User: What is the target?

Expert: It is an ASCH domain-containing protein from Terriglobales, possibly a single domain of the full protein.

User: Here are the starting sequences.

Target: MGLYNFQKRFVPDILAGRKRHTIRAERAHPDVPGNTLHLYTGLRQKGAKLLMRVCCTKVENIRISLNGVITVDDIALSNDECEQLARRDGFLGRRSFMAFWKGRLPFEGHIIHWKFEGKQ

Binder: QLSPAELNSAMWSLKDSPNGAMARAVRSFMDKADKNGILNEDDDDGDDEGLEEFLQAFQKLLRRAAIAEQQ

Computed backbone of the complex, before any changes:
């Protein structure tokens, strides 16, 4: 089951369709385009709920170096691209995005994208 | 048969069950998960597969605990 649990701070952007991807470490059973993703919030806590079921549309490789260089599918992102990625991922910008990753670098994983269908 | 959200809700409810054996079983299960980091709210590394497996293990615990109480 393609289960994805989100912090509550991302829920408004997910429900609005502003956040349509997530960055996750490698899985033993990775999702691929066409798979159904089950987006949850609050698992591990009281009040967990299913947000939506969505179709995976794309999976990209991502690396974030100790120096904060972001590489997607082996191509380093420009400063503007990093800013856009951070905002699409639900952060105010690159600075808050990188603060989230502090102490967790270097990181390797995937950007998992889905199609927003406008249901809530 | 229970969804991830239903299993999660049951876990938080039954840890304080008036049934002492059930409450102890659920608290012990949760304590082990907490020590292994599965209940860490700040864990955003995407170990949702581990979370799914954890909730399935909890469903098995509920089945076993219910059987034991029938004795």
């Amino acid at each position: 089951m393609g289960l994805y649990n989100f912090q509550k701070r991302f829920v408004p952007d997910i429900l609005a369709g502003r956040k349509r991807h997530t960055i996750r470490a490698e899985r033993a059973h990775p999702d691929v385009p066409g798979n159904t993703l089950h987006l949850y919030t609050g698992l591990r806590q009281k009040g967990a709920k299913l947000l939506m079921r969505v179709c995976c549309t794309k999976v990209e490789n991502i690396r974030i170096s100790l120096n904060g260089v972001i590489t997607v599918d082996d191509i380093a992102l420009s400063n503007d691209e990093c800013e856009q990625l951070a905002r699409r991922d639900g952060f105010l910008g690159r600075r808050s995005f990188m603060a989230f990753w502090k102490g967790r670098l270097p990181f390797e994983g995937h950007i998992i994208h889905w199609k927003f269908e406008g249901k809530q | 048969q229970l969804s991830p959200a239903e299993l999660n809700s049951a876990m938080w409810s039954l840890k304080d069950s008036p049934n002492g054996a059930m409450a102890r079983a659920v608290r012990s299960f949760m304590d082990k998960a907490d020590k292994n980091g599965i209940l860490n709210e700040d864990d955003d590394d995407g170990d949702d597969e581990g979370l799914e497996e954890f909730l399935q293990a909890f469903q098995k615990l509920l089945r076993r605990a219910a059987i034991a109480e029938q004795q």

Where does the binder sit?

Expert: Its first and third helices and an acidic loop face a site made largely of strands and loops. There the target offers hydrophobic groups at M1, L3, Y40 and L43, and positive charges at R24, R27, R44 and K46. All the structures and outcomes here are model predictions, untested by experiment.

User: What does D48→R/E52→Q/L55→E do to the starting design, our first incumbent?

Expert: It is expected to reduce affinity sharply, and no reliable binding mode emerges. In the binder's third helix, D48 forms salt bridges with target R24 and R27, so arginine there plausibly brings repulsion. However, the variant also alters E52, which hydrogen-bonds to the backbone of target M1, and puts a charge near target L43.

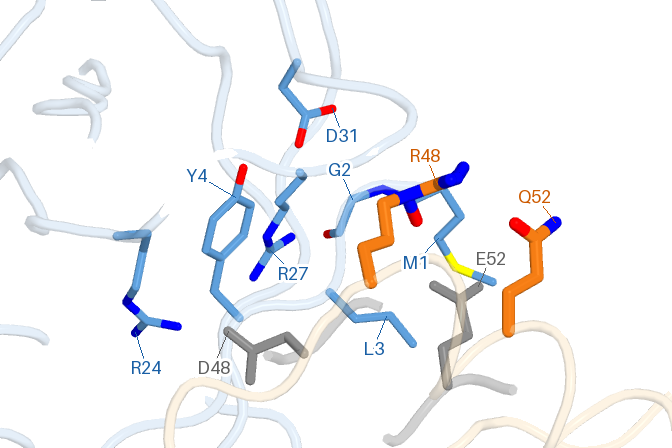
D48→R and E52→Q near target M1, L3, R24 and R27, with old side chains gray, new ones orange and target residues blue. Each close-up shows one of several predicted models, with close polar atoms joined by dashes; some don't hold up in repeat predictions, and the text doesn't count them.

User: And P4→A/D44→L/L51→P?

Expert: Affinity is expected to fall. In the first helix, alanine keeps proline's contacts with target L3 and Y40 but loses M1, while the new loop leucine only grazes the target. Binder P51 retains leucine's partners, yet proline may distort the third helix, where D48 loses contact with target L3 and Y4.

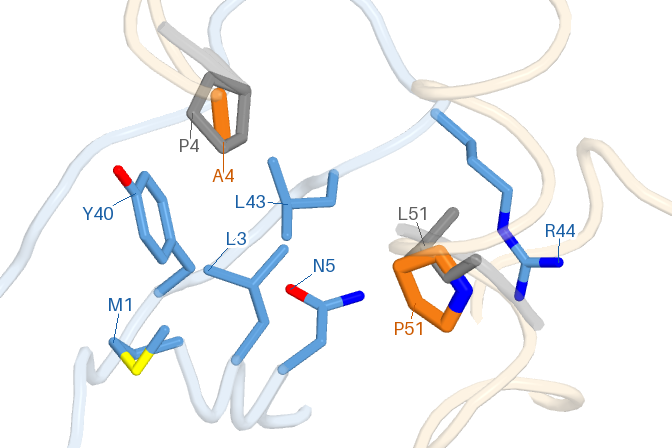
L51→P and P4→A with target M1, L3, Y40, L43 and R44.

User: What about N8→Q/D44→V/L51→E?

Expert: A large reduction in affinity is expected, with no dependable placement of the binder. Its N8, in the first helix, hydrogen-bonds to the backbone of target R44 and Q45, where glutamine may be too long. Glutamate at binder position 51 also replaces a hydrophobic contact with target L43. Neither effect can be separated from the loop substitution.

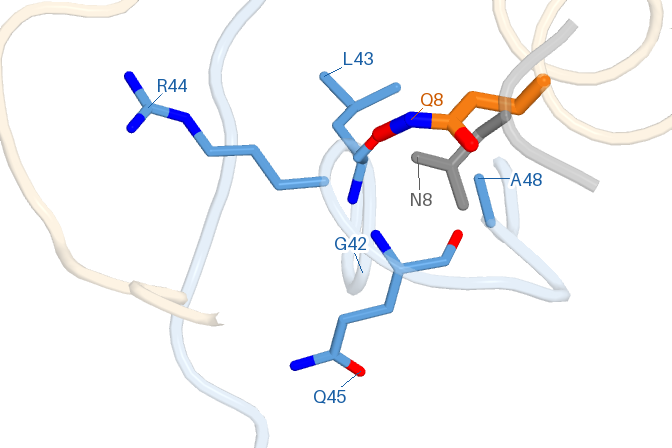
N8→Q beside target L43, R44, Q45 and A48.

User: How does N40→D fare?

Expert: It is expected to leave affinity about the same. This loop asparagine only brushes target R44, and aspartate makes no lasting contact. Elsewhere, binder D44 gains a salt bridge to target R24 while binder W12 loses a hydrogen bond, perhaps an even trade.

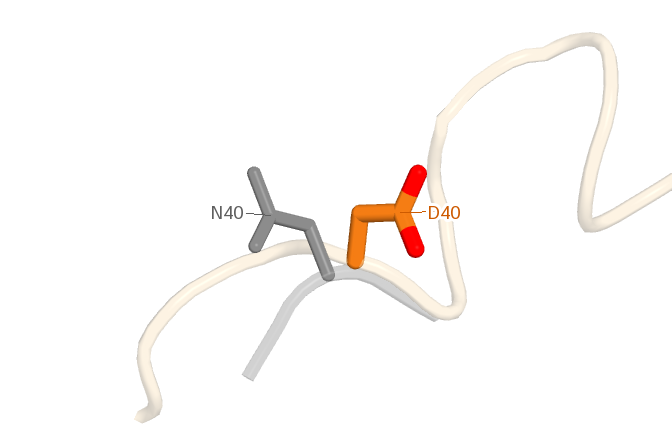
N40→D, with no target residue near enough to draw.

User: What happens with A5→W/W12→E/D48→Y?

Expert: These substitutions are expected to reduce affinity greatly, and the complex cannot be modelled with confidence. Tryptophan may crowd target Y40, where alanine fits. Glutamate removes the binder's aromatic ring from target R44, Q45 and K46, and tyrosine cannot replace the salt bridges of binder D48. Any of these could contribute.

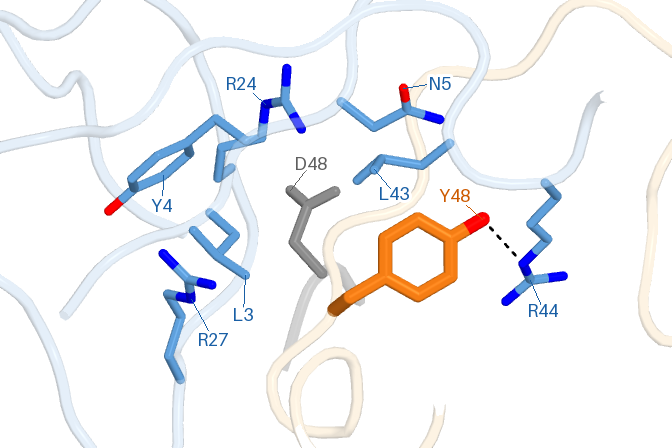
D48→Y among target L3, Y4, N5, R24 and R27.

User: And L39→V/D44→Q/D48→G?

Expert: Little change in affinity is expected. Valine retreats from target R44 and glycine gives up the salt bridges, but the binder shifts. Its new glutamine meets target F100, its D34 pairs with target R44, and its F54 rests against that same arginine. The rearrangement may compensate for losing the aspartate.

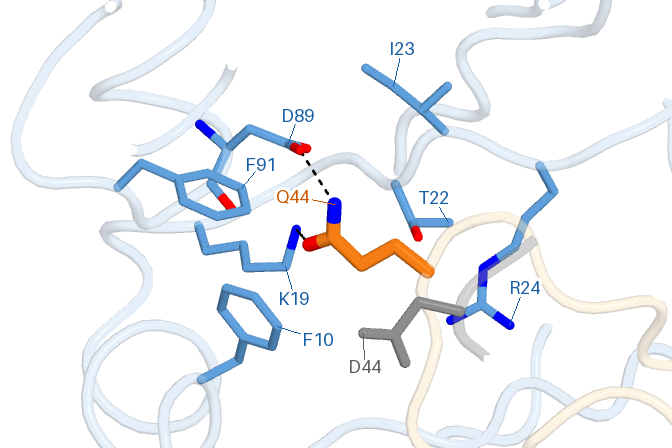
D44→Q near target F10, K19 and R24, with the old binder laid onto the new pose.

User: What does W12→Y do?

Expert: It is expected to enhance affinity, and the variant becomes the incumbent. Like tryptophan, tyrosine in the first helix hydrogen-bonds to the backbone of target R44 and lies against Q45 and K46. The smaller ring may suit this loop better, though the contacts don't explain the gain: packing against target R44 actually decreases.

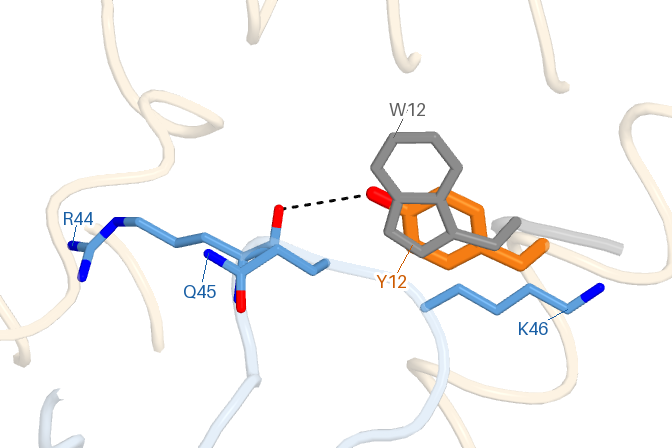
W12→Y beside target R44, Q45 and K46.

User: What about N8→S/D43→G/E52→D?

Expert: Enhanced affinity is expected, so all three join Y12 in the new incumbent. Serine keeps a hydrogen bond to the backbone of target L43 and nestles against that residue, giving up asparagine's bonds to Q45 and A48. Glycine drops the binder loop's contacts with target Q7 and R44, and aspartate keeps target L3 but releases M1. Smaller side chains may ease the fit, but the contacts alone don't account for it.

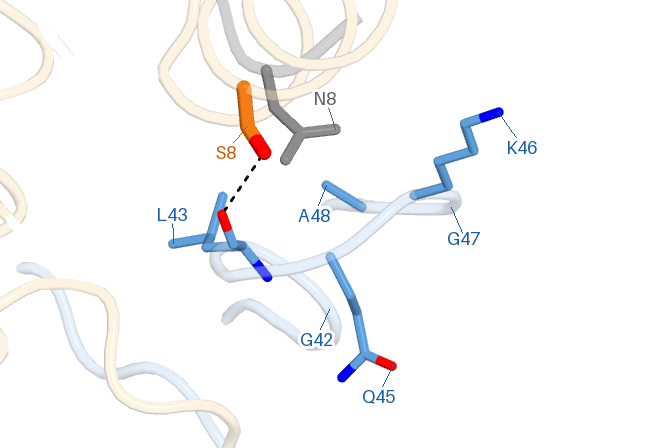
N8→S near target L43, Q45 and A48.

User: And D48→L?

Expert: This substitution is expected to reduce affinity severely, leaving no credible bound arrangement. In the incumbent, binder D48 hydrogen-bonds to the backbone of target N5 and forms salt bridges with R24 and R44. Leucine is similar in size, but its side chain can do neither, which probably leaves those polar groups unsatisfied.

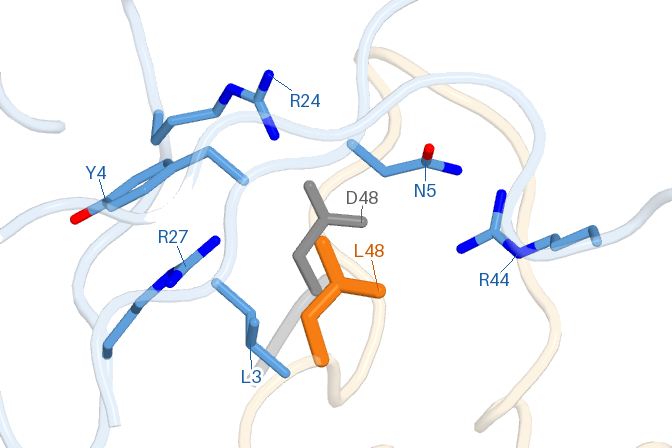
D48→L among target Y4, N5, R24 and R44.

User: How does S3→L/A5→E/D52→R compare?

Expert: It is expected to reduce affinity. Leucine loses serine's faint contact with target Y40. Glutamate hydrogen-bonds to Y40 but loses alanine's contact with target K49, while arginine reaches target M1 as well as L3. The contacts give no clear cause, though arginine may be unwelcome on a positively charged site.

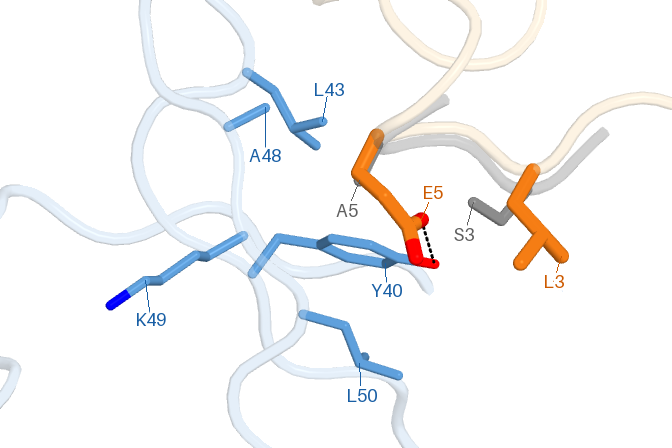
A5→E and S3→L near target Y40, A48 and K49.

User: What about A5→E/D44→Y/L51→I?

Expert: Affinity is expected to drop steeply, with no trustworthy pose. Binder A5 sits against target Y40, A48 and K49, and binder L51 against target L43 and R44. The previous variant stays docked with the same glutamate, so the branched isoleucine or the bulky loop tyrosine may add to the damage.

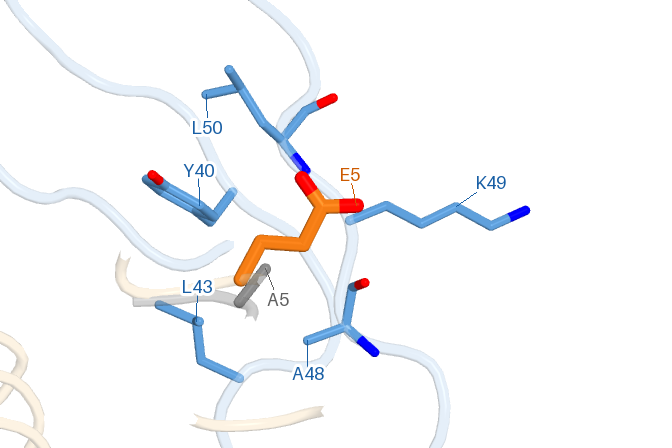
A5→E beside target Y40, A48 and K49.

User: And Y12→F/A21→V/D52→A?

Expert: Affinity is expected to hold roughly steady. Phenylalanine loses the hydrogen bond to target R44 but lies along R44, Q45 and K46, suggesting that the ring matters more than the hydroxyl. Alanine still touches target L3, and binder position 21 stays off the interface.

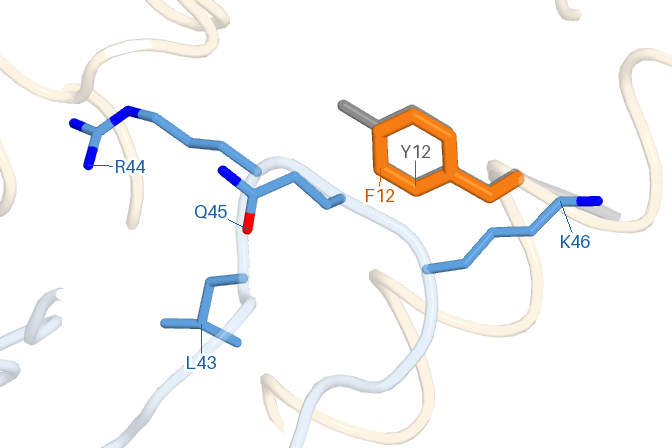
Y12→F against target R44, Q45 and K46.

User: What does A5→T/E41→A/D42→G do?

Expert: The expected result is reduced affinity. Threonine keeps alanine's partners, target Y40, A48 and K49, while the binder's loop loses light contacts with target Q7, R44 and Q45. Removing negative charge near a basic surface could be responsible, as could threonine's branching within a helix.

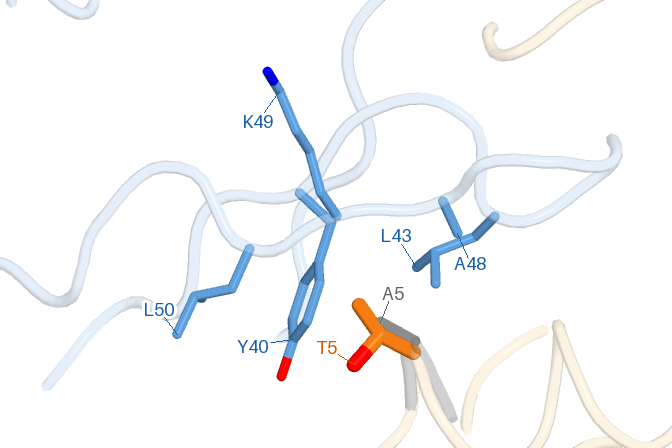
A5→T near target Y40, A48 and K49.

User: And D31→A?

Expert: No appreciable change in affinity is expected. The position lies in the binder's second helix, and neither side chain engages the target.

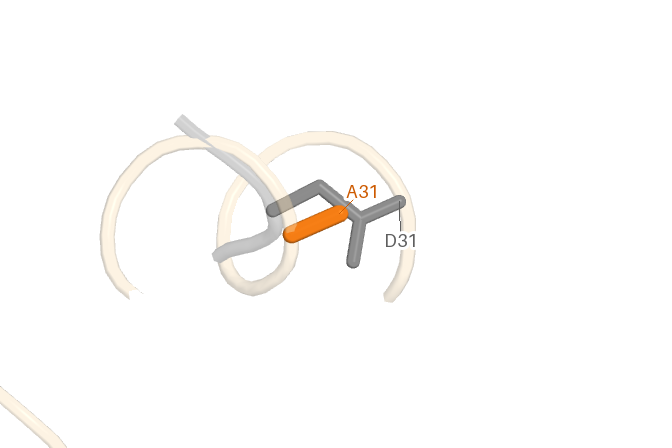
D31→A, with no target residue within drawing range.

User: What about D48→N?

Expert: It is expected to reduce affinity dramatically. Asparagine keeps the hydrogen bond to the backbone of target N5, but loses the salt bridges to R24 and R44 and the contacts with L3 and Y4. New contacts from the binder's loop do not make up for this. Since the shape hardly changes, the negative charge appears crucial in this pose.

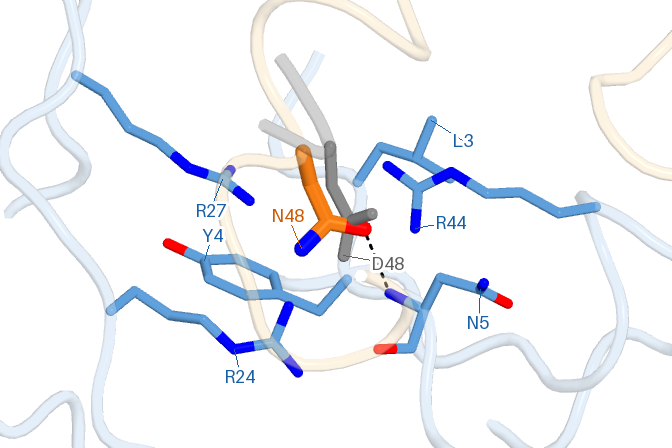
D48→N among target L3, N5, R24 and R44.

User: How does S13→A/D52→A/F58→V fare?

Expert: Affinity is expected to decline. Binder position 52 loosens its contact with target L3, and binder E49 loses a hydrogen bond to target H29, although salt bridges appear elsewhere. Neither S13 nor F58 has a stable contact with the target, so shrinking F58 may act by disturbing the binder's own fold.

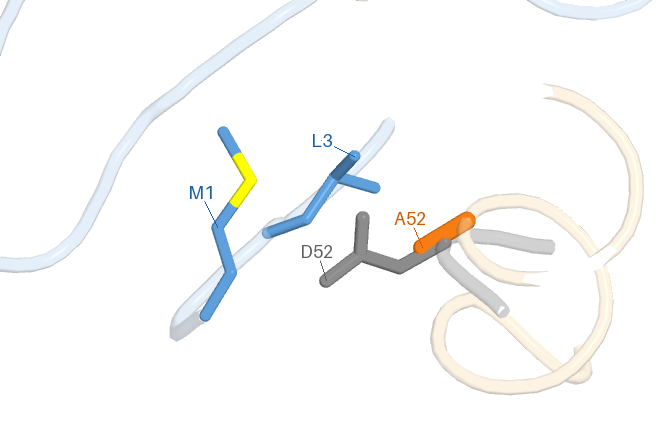
D52→A near target M1 and L3.

User: And Y12→L/L39→Y/E49→F?

Expert: A major loss of affinity is expected, and the binder finds no convincing position. Leucine removes the ring lying against target R44 and Q45, and tyrosine adds bulk near R44. Phenylalanine displaces binder E49, which hydrogen-bonds to the backbone of target A28 and H29. Their separate effects are unknown.

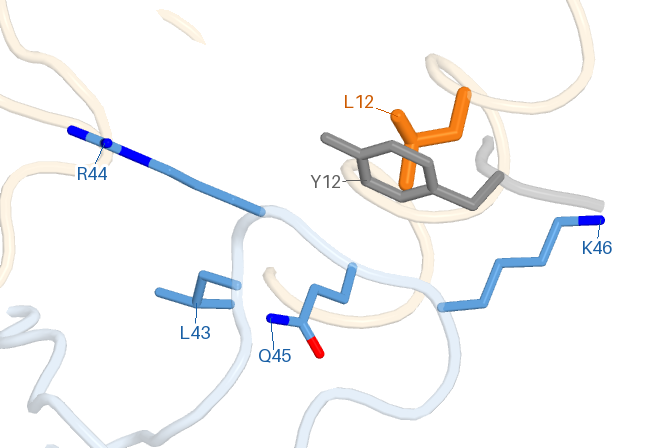
Y12→L beside target R44, Q45 and K46.

User: What about S9→Q/A33→G/Q70→E?

Expert: This combination is expected to enhance affinity, making it the incumbent. In the first helix, serine only skims target A48, whereas the longer glutamine hydrogen-bonds to its backbone. That is a plausible source of the gain, though the other substitutions, both off the interface, could act through the fold or overall charge.

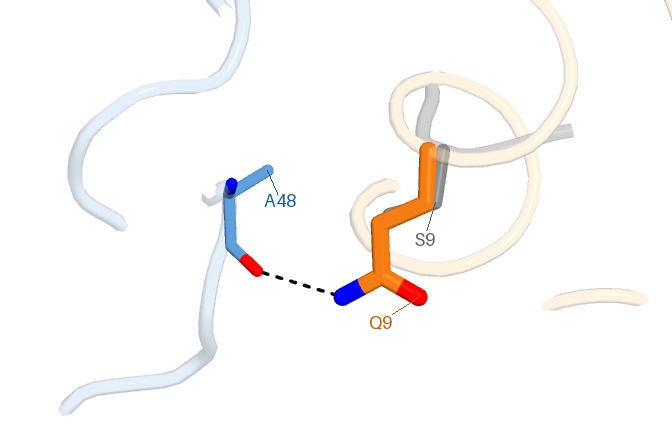
S9→Q next to target A48.

User: And D52→A alone?

Expert: Affinity is expected to be essentially unchanged, so the incumbent stays. Alanine touches target L3 just as aspartate does, suggesting that this contact needs no charge. It also points to S13→A or F58→V as the likelier cause of that earlier variant's decline.

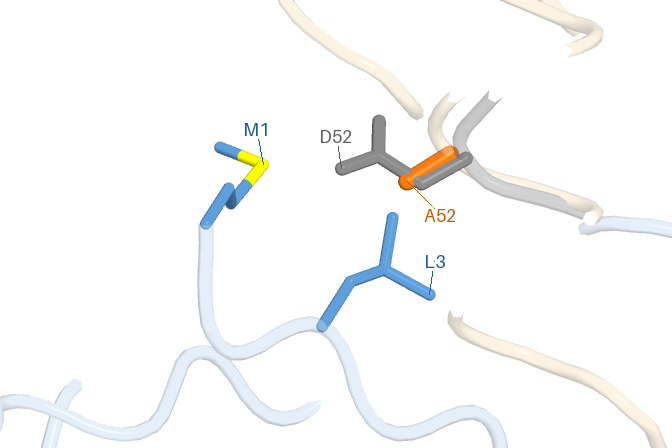
D52→A beside target M1 and L3.

User: Which design is best overall?

Expert: The one carrying N8→S/S9→Q/W12→Y/A33→G/D43→G/E52→D/Q70→E. It has a confidently modelled interface and is expected to enhance affinity greatly over the start.

Its sequence is: QLSPAELSQAMYSLKDSPNGAMARAVRSFMDKGDKNGILNEDGDDGDDEGLDEFLQAFQKLLRRAAIAEEQ

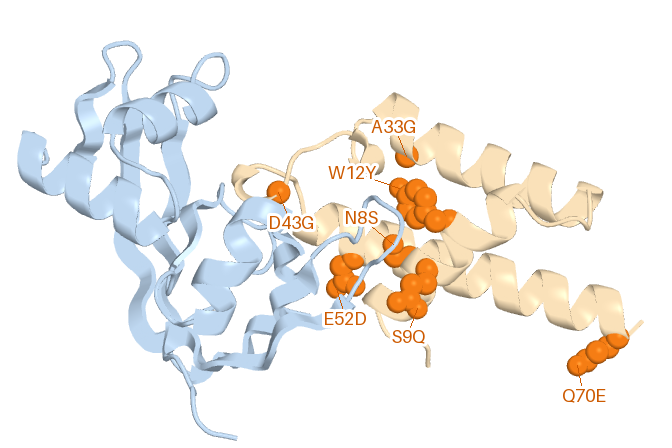
The final complex, with the target pale blue, the binder pale orange and side chains that differ from the start as orange spheres.

User: What does this target want from a binder?

Expert: The predictions most clearly favor aspartate at binder position 48, between target R24 and R44 and hydrogen-bonded to the backbone of N5. Leucine and even asparagine do poorly there, and glycine is tolerated only in a shifted pose with other substitutions. Nearby, binder E49 engages the backbone of target A28 and H29. The acidic loop complements the basic surface in the final model, with binder E41 pairing with target R44, D42 and D45 with target R104, and D44 with target K19 and R24.

In the binder's first helix, the predictions favor an aromatic ring at position 12, with tyrosine ahead of tryptophan and phenylalanine apparently acceptable. Serine at 8 and glutamine at 9 bond to the backbone of the target's L43 to A48 loop, though both arrive with other substitutions. Binder P4 and A5 cover target Y40, and binder L51 rests on target L43 and R44, while position 52 accepts aspartate or alanine.

On weaker evidence, from combined substitutions only, the predictions argue against enlarging binder A5, replacing L51 or E49, stripping charge from E41 and D42, or giving up the ring at position 12.